The target is a phage tail fibre protein N-terminal domain-containing protein.

Target sequence: MNEIKEEFKLKGDVQAIIEYDSGEVRVIEFPNTILATGKNAVASCLANQIGDSFNFYISRMIFGDGGTSGGSTKFVNSNRNGLFGVTRASKPVIATIDPNISSQVIFTSVITKEEANGYPLNEMALKMANDDLYSMVTFPDLNKTNSMQITFNWRISIV

Starting minibinder sequence: DKEKAEKLLAIAKRKKKEAEDAYKELGPDFNFEKDMSFSEEDIDGEESRGLVGNYFQLLLIIKALEEWLKENS

The predicted pose of the binder on its target:
């Protein structure tokens, strides 16, 4: 287990696509932190028997409002297993891969115009079916309003 | 290093086949070779979801190792 964890270098990148009622589109990109529990999930897929009750796959993307303090993003320690603040949205993901072309998977979710309005979204995480976090990022406040829809594409690569 | 990556690749391929075989015994409602995307909402049953989720994670690992080996061979 620990040997496998040490051999994998995981990398993550997030793209947020904000579509406004006006038709304007903004794109924001930022890198993320892969957490110890995410590295454990990769190692467990290789070490554990298939069909175990452990659900180490990424099932949801969660968003919160505790990721900043005093105008600055909070540091994400790789040993974290939770958002800093309150979860304001929890969305199922669609995992997309092309096993013939790409060494990455993209996890996509959408925060609709009806969701999370009035909150400064400033942290997010990929949550596994076992409730552990795979990766996490903090970012400057995105003040969600009902005039915007946000599509998040979270790319995870093993290098 | 290259030798370690090759060993991990072999393990990942074996585990992928194991997940595939286990899923077929539960009753197929997902086509591993044609479906390029996965959402847990599309799959009934916790065990089936776990097998598909693990299969996708193994595909990621396999693809990453294959690309690394190609670039470092």
């Amino acid at each position: 287990m620990n040997e496998i964890k040490e051999e994998f270098k995981l990398k993550g990148d997030v793209q947020a696509i904000i579509e406004y009622d006006s038709g304007e589109v903004r794109v924001i990109e930022f890198p993320n932190t892969i957490l110890a529990t995410g590295k454990n999930a990769v190692a467990s897929c290789l070490a554990n028997q298939i069909g175990d009750s452990f659900n180490f796959y990424i099932s949801r993307m969660i968003f919160g409002d505790g990721g900043t303090s005093g105008g600055s993003t909070k540091f994400v320690n790789s040993n974290r297993n939770g958002l800093f603040g309150v979860t304001r949205a929890s969305k199922p993901v669609i995992a997309t891969i092309d096993p013939n072309i790409s060494s990455q998977v993209i996890f996509t979710s959408v925060i609709t115009k009806e969701e999370a309005n009035g909150y400064p979204l400033n942290e997010m995480a990929l949550k596994m079916a076992n409730d552990d976090l795979y990766s996490m990022v903090t970012f400057p406040d995105l003040n969600k309003t009902n005039s915007m829809q946000i599509t998040f594409n979270w790319r995870i690569s093993i290098v | 290093d290259k030798e370690k990556a090759e060993k991990l690749l072999a393990i990942a391929k074996r585990k992928k086949k194991e997940a595939e075989d286990a899923y077929k015994e539960l009753g197929p409602d997902f086509n591993f070779e044609k479906d390029m995307s996965f959402s847990e909402e599309d799959i009934d049953g916790e065990e089936s979801r776990g097998l598909v989720g693990n299969y996708f994670q193994l595909l990621l690992i396999i693809k990453a190792l294959e690309e690394w080996l190609k670039e470092n061979s």

All structures and binding effects described here are computed predictions, and none is an experimental result.

Per the model, binding after Phe38→Gln/Glu41→Gln falls below that of the starting design. Both residues lie in a binder loop, where Phe38 rests against target Tyr57 and Ala95 and shares a backbone hydrogen bond with Ala95, while Glu41 meets target Pro92. The variant cannot be placed reliably on the target. Losing the hydrophobic ring is a plausible cause, but the two mutations are not separated, and neither is kept.

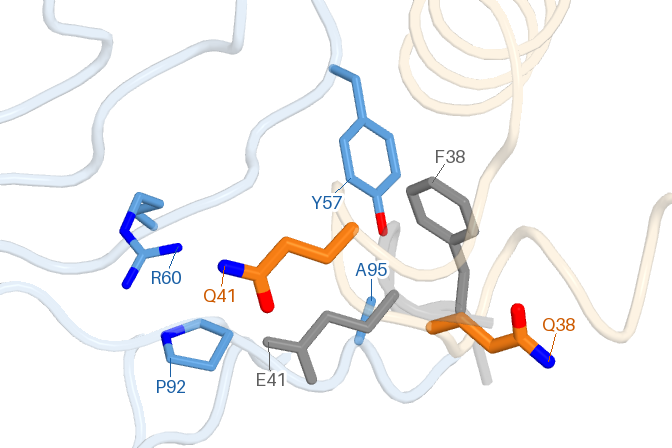
Phe38→Gln/Glu41→Gln, with old side chains in gray, new ones in orange, and target Tyr57, Arg60, Pro92 and Ala95 in blue. These views use one predicted model apiece and draw its polar contacts as dashes; only those that persist from model to model count as bonds in the text.

Carrying Glu40→Phe/Leu60→Ala, the binder is predicted to attach more firmly. Loop position 40 trades a hydrogen bond to target Tyr57 and a salt bridge to target Arg60 for packing against the tyrosine. In the binder's second helix, Leu60 lies against target Ser103, Gln104, Val105 and Ile158, whereas alanine only grazes Ser103 and Ile158. Binder Glu41 takes over the salt bridge. Aromatic packing, relief of crowding or both may account for the gain, and the pair is carried forward.

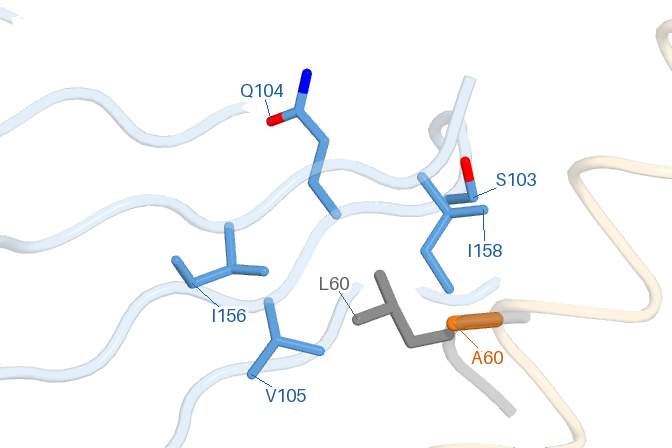
Leu60→Ala beside target Ser103, Gln104, Val105 and Ile158.

For Ala12→Tyr, the model reports impaired binding relative to the best design so far. Ala12, in the binder's first helix, just reaches target Leu46, and with tyrosine there is no dependable bound arrangement. The large ring probably lacks room, so alanine stays.

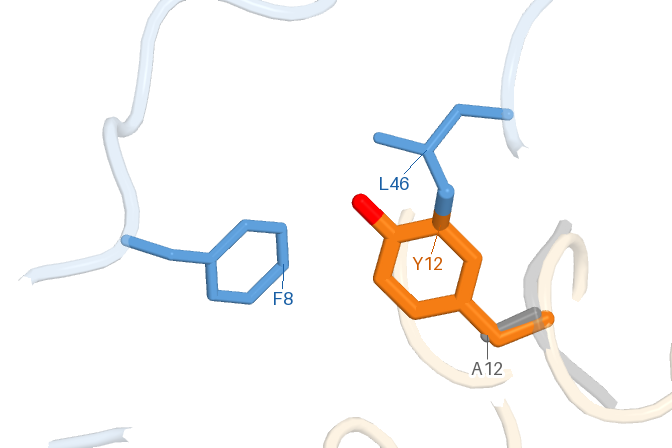
Ala12→Tyr near target Phe8 and Leu46.

Our model suggests that Met36→Leu enhances recognition of the target. Both versions of this loop residue form a backbone hydrogen bond with target Ile97 and lie against Ile97 and Pro99, so the contacts do not explain the gain. The less flexible leucine may cost less entropy to hold in place. It is kept.

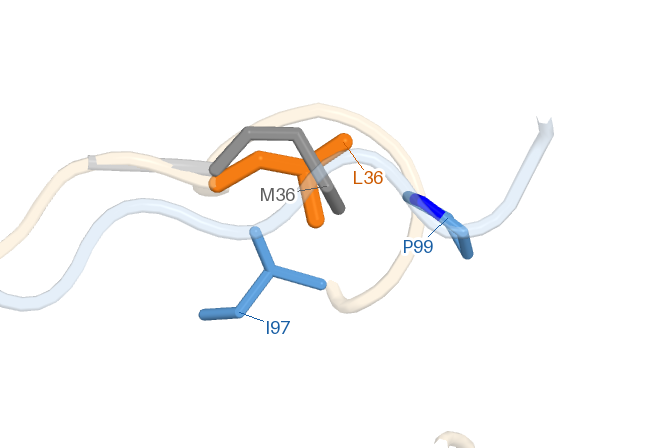
Met36→Leu with target Ile97 and Pro99.

There is reason to expect that Ala64→His makes binding stronger. In the second helix, alanine reaches only target Ile158, while histidine also reaches target Phe8 and Val159. The ring presumably covers nonpolar surface that a methyl group leaves open. Elsewhere, binder Asn54 gains a hydrogen bond to the backbone of target Ser53, and a few other contacts lapse. His64 is carried forward.

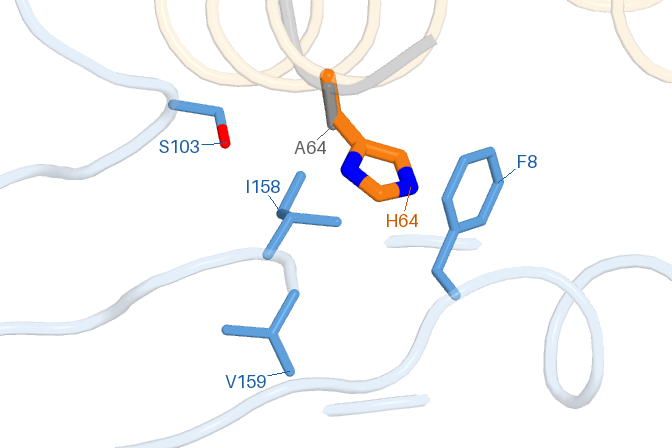
Ala64→His among target Phe8, Ser103, Ile158 and Val159.

After Asn31→Asp/Leu65→Gln, modelled binding rises above that of the best design so far. Loop position 31 has no lasting target contact in either form. In the second helix, Leu65 rests on target Phe8, while glutamine only brushes target Glu7 and Phe8. Binder Leu8 now settles against target Phe8 and Leu46, although binder Lys4 loses its salt bridge to target Glu7. This repacking may help, but the contacts offer no clear explanation. Both mutations are kept.

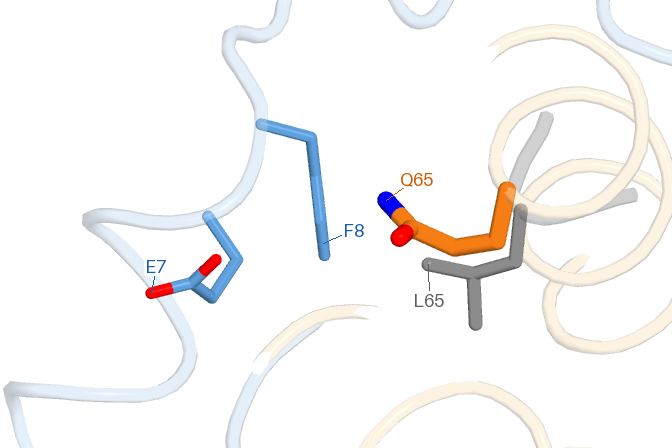
Leu65→Gln next to target Glu7 and Phe8.

With Leu36→Tyr, the binder is expected to attach far less firmly. The backbone hydrogen bond to target Ile97 survives, but side-chain packing against target Ile97 and Pro99 disappears. Since methionine and leucine can both make these contacts, the patch seems to suit an aliphatic chain better than a broad ring with a polar tip. Leu36 remains.

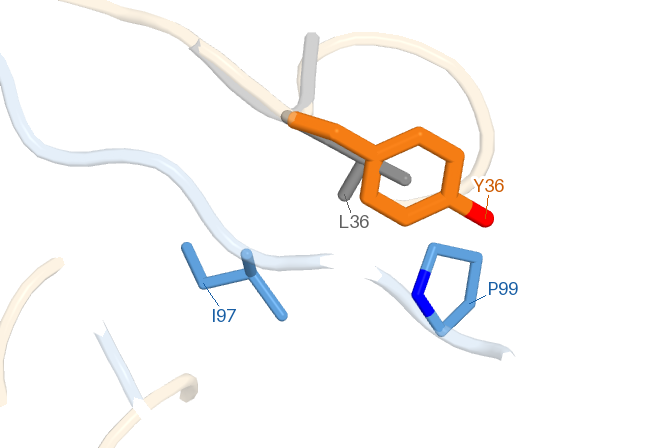
Leu36→Tyr alongside target Ile97 and Pro99.

The model's output for Phe38→Met is greatly impaired binding. Phenylalanine lies against target Ala95 and pairs with its backbone, whereas methionine merely skims target Ile94. Binder Leu36 also loses its backbone hydrogen bond to target Ile97, and binder Phe40 forms one with target Val93. The ring therefore appears to help position the loop along this target strand, and it is retained.

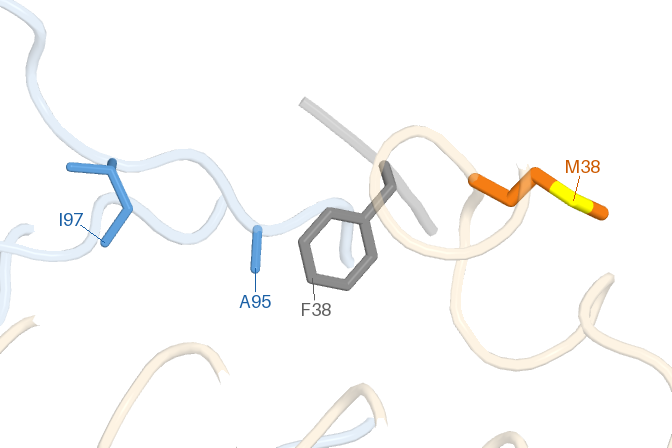
Phe38→Met near target Ala95 and Ile97.

Our model suggests that Arg49→Trp severely hinders recognition. Arg49, in the second helix, leans on target Tyr57, and the tryptophan variant yields no trustworthy complex. A rigid, bulky ring may be unable to stand in for a flexible, charged chain, though there are no new contacts to confirm this. The mutation is dropped.

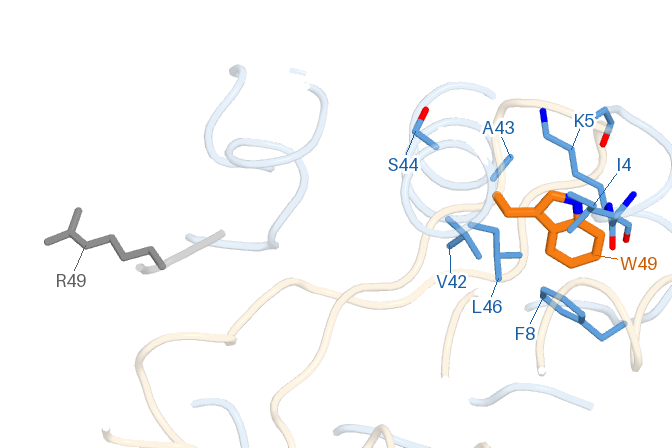
Arg49→Trp superimposed on the earlier design's pose, with target residues including Ile4, Phe8, Val42 and Leu46.

We can expect Gln57→Thr to make binding stronger. This second-helix position touches target Val42 and Cys45 before and after, and binder Asn54 loses a hydrogen bond to target Ser53, so the contacts leave the gain unexplained. Threonine's short, methyl-bearing side chain may suit these nonpolar neighbors better than a long amide. Thr57 joins the best design so far.

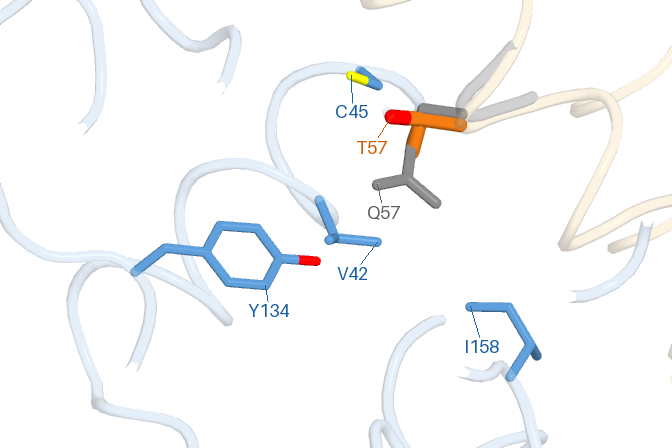
Gln57→Thr with target Val42, Cys45, Tyr134 and Ile158.

Per the model, Asp1→Met/Ala60→Val moves binding downward. At the binder's N-terminus, aspartate has a faint contact with target Glu7, and methionine has no stable partner. Valine extends the reach of position 60 from target Ser103 to Gln104 and Ile158, but binder Leu59 and Lys63 lose their packing on target Ser102 and Ser103, respectively. The added bulk may displace its neighbors, although the effect is not isolated. Neither mutation is kept.

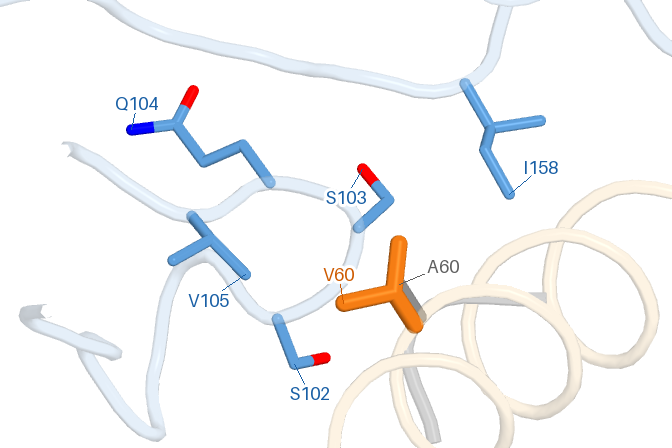
Ala60→Val beside target Ser102, Ser103, Gln104 and Ile158.

Carrying Glu46→Trp/Ala60→Met, the binder is predicted to hold the target less firmly. Glu46, in the second helix, both touches and hydrogen-bonds to target Tyr57, while tryptophan lies against target Phe54 instead. Methionine at 60, like valine, adds contacts with target Gln104 and Ile158. The lost hydrogen bond or crowding at 60 could be responsible, and extra contacts evidently need not improve a design. Both mutations are discarded.

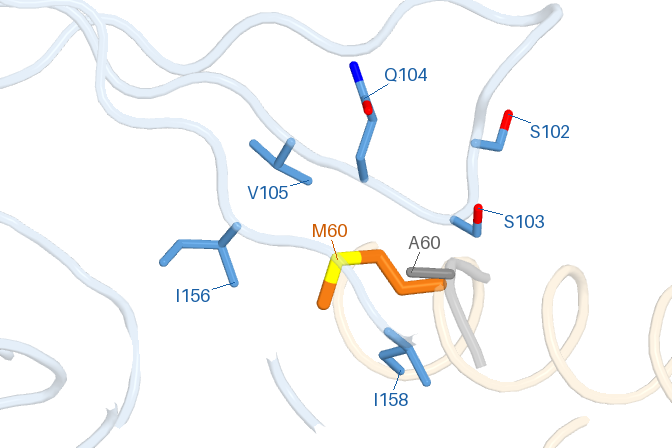
Ala60→Met among target Ser103, Gln104, Val105 and Ile158.

For Ile61→Gln, the model returns severely impaired binding. From the second helix, Ile61 nestles among target Phe8, Leu46 and Ile158, and with glutamine no convincing binding mode emerges. Burying an amide among these hydrophobic side chains would likely strip it of water without supplying hydrogen-bond partners. Isoleucine stays.

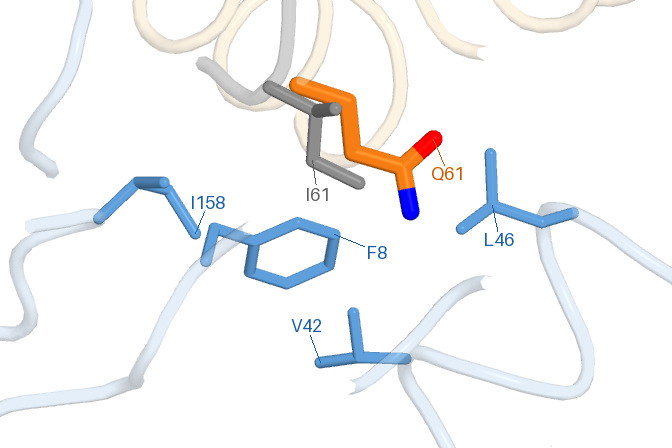
Ile61→Gln overlaid on the earlier design's pose, with target Phe8, Val42, Leu46 and Ile158.

Our model suggests that Lys15→Tyr/Ser39→Tyr greatly hinders recognition. Lys15, in the first helix, lies along target Leu46 and donates a hydrogen bond to the backbone of target Asn48, while loop residue Ser39 lightly contacts target Val93. The variant's position on the target is uncertain. Either ring might obstruct the fit, or the lysine's hydrogen bond might be missed, and neither mutation is adopted.

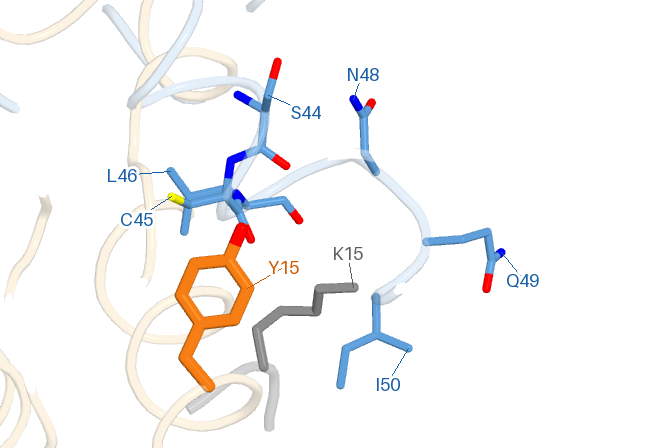
Lys15→Tyr laid onto the earlier design's pose, near target Cys45, Leu46, Asn48 and Ile50.

There is reason to expect that Phe38→Tyr makes binding much weaker. The backbone hydrogen bond with target Ala95 persists, but packing on that residue is lost, as is the packing of binder Leu36 on target Ile97. Tyrosine adds only a hydroxyl, which suggests a site with little tolerance for extra length or polarity. Phe38 is retained.

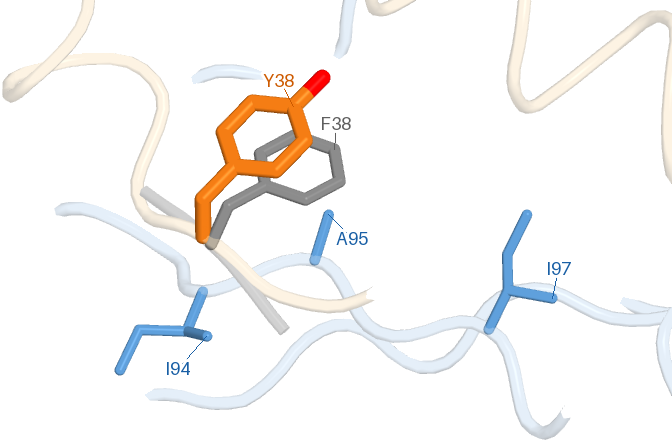
Phe38→Tyr with target Ile94, Ala95 and Ile97.

After Ala19→Ser, computed binding stays about level with the best design so far. Either residue at this first-helix position makes only glancing contact with target Ile50, so the hydroxyl seems to have little to gain or disturb. Alanine is left in place.

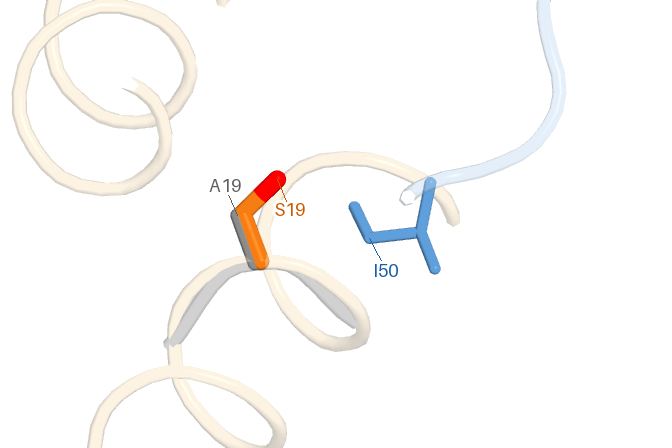
Ala19→Ser next to target Ile50.

With Phe40→Met, the binder is predicted to attach less firmly. Both side chains lie against target Tyr57, while elsewhere binder Glu46 gains contact with target Asn55 and binder Leu59 loses target Ser102. A flat aromatic ring probably complements the tyrosine better than a flexible thioether does. Phe40 stays.

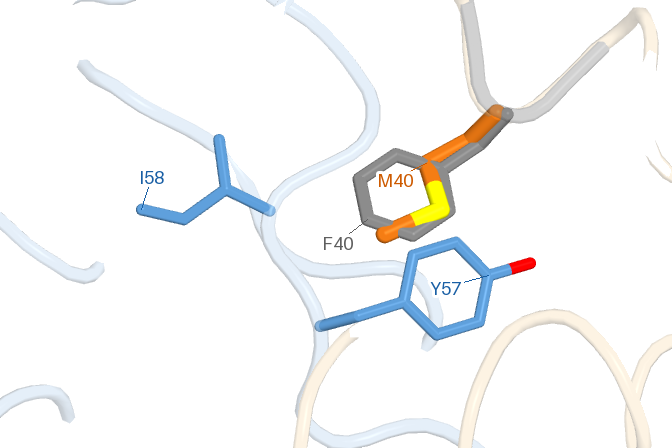
Phe40→Met beside target Tyr57 and Ile58.

The best design overall carries Asn31→Asp/Met36→Leu/Glu40→Phe/Gln57→Thr/Leu60→Ala/Ala64→His/Leu65→Gln. It is predicted to bind far better than the starting design, and its interface is modelled with confidence.

Final sequence: DKEKAEKLLAIAKRKKKEAEDAYKELGPDFDFEKDLSFSFEDIDGEESRGLVGNYFTLLAIIKHQEEWLKENS

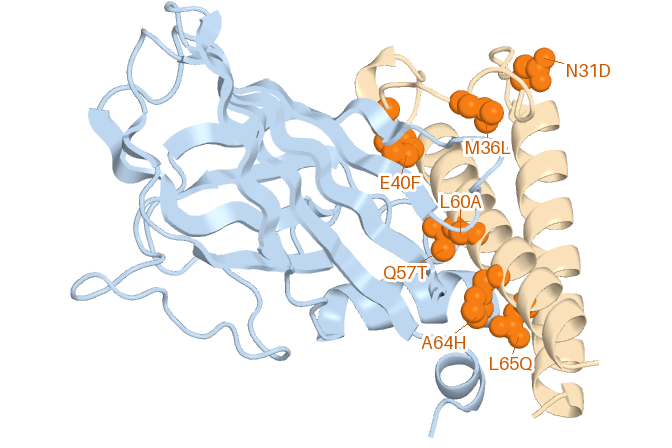
The whole final complex, with the target in pale blue, the binder in pale orange, and side chains that differ from the start as orange spheres.

The predictions favor a binder whose loop runs along the target strand, pairing its backbone with target Ala95 and Ile97. Binder position 38 calls for phenylalanine, since even methionine and tyrosine fare far worse. Leucine is the best residue tried at 36, and phenylalanine outperforms methionine at 40. Binder Phe40, Glu46 and Arg49 gather around target Tyr57, while binder Glu41 pairs with target Arg60.

On the binder's helices, the predictions favor hydrophobic Ile61 against target Phe8, Leu46 and Ile158, compact Thr57 against target Val42 and Cys45, and His64 reaching target Ile158 and Val159. A small residue at 60 and the hydrogen-bonding Lys15 also appear preferable, though both were changed only alongside other mutations. They argue against an amide at 61, tyrosine at 12 or 36, and tryptophan at 49, and they give no support to adding bulk simply to make more contacts.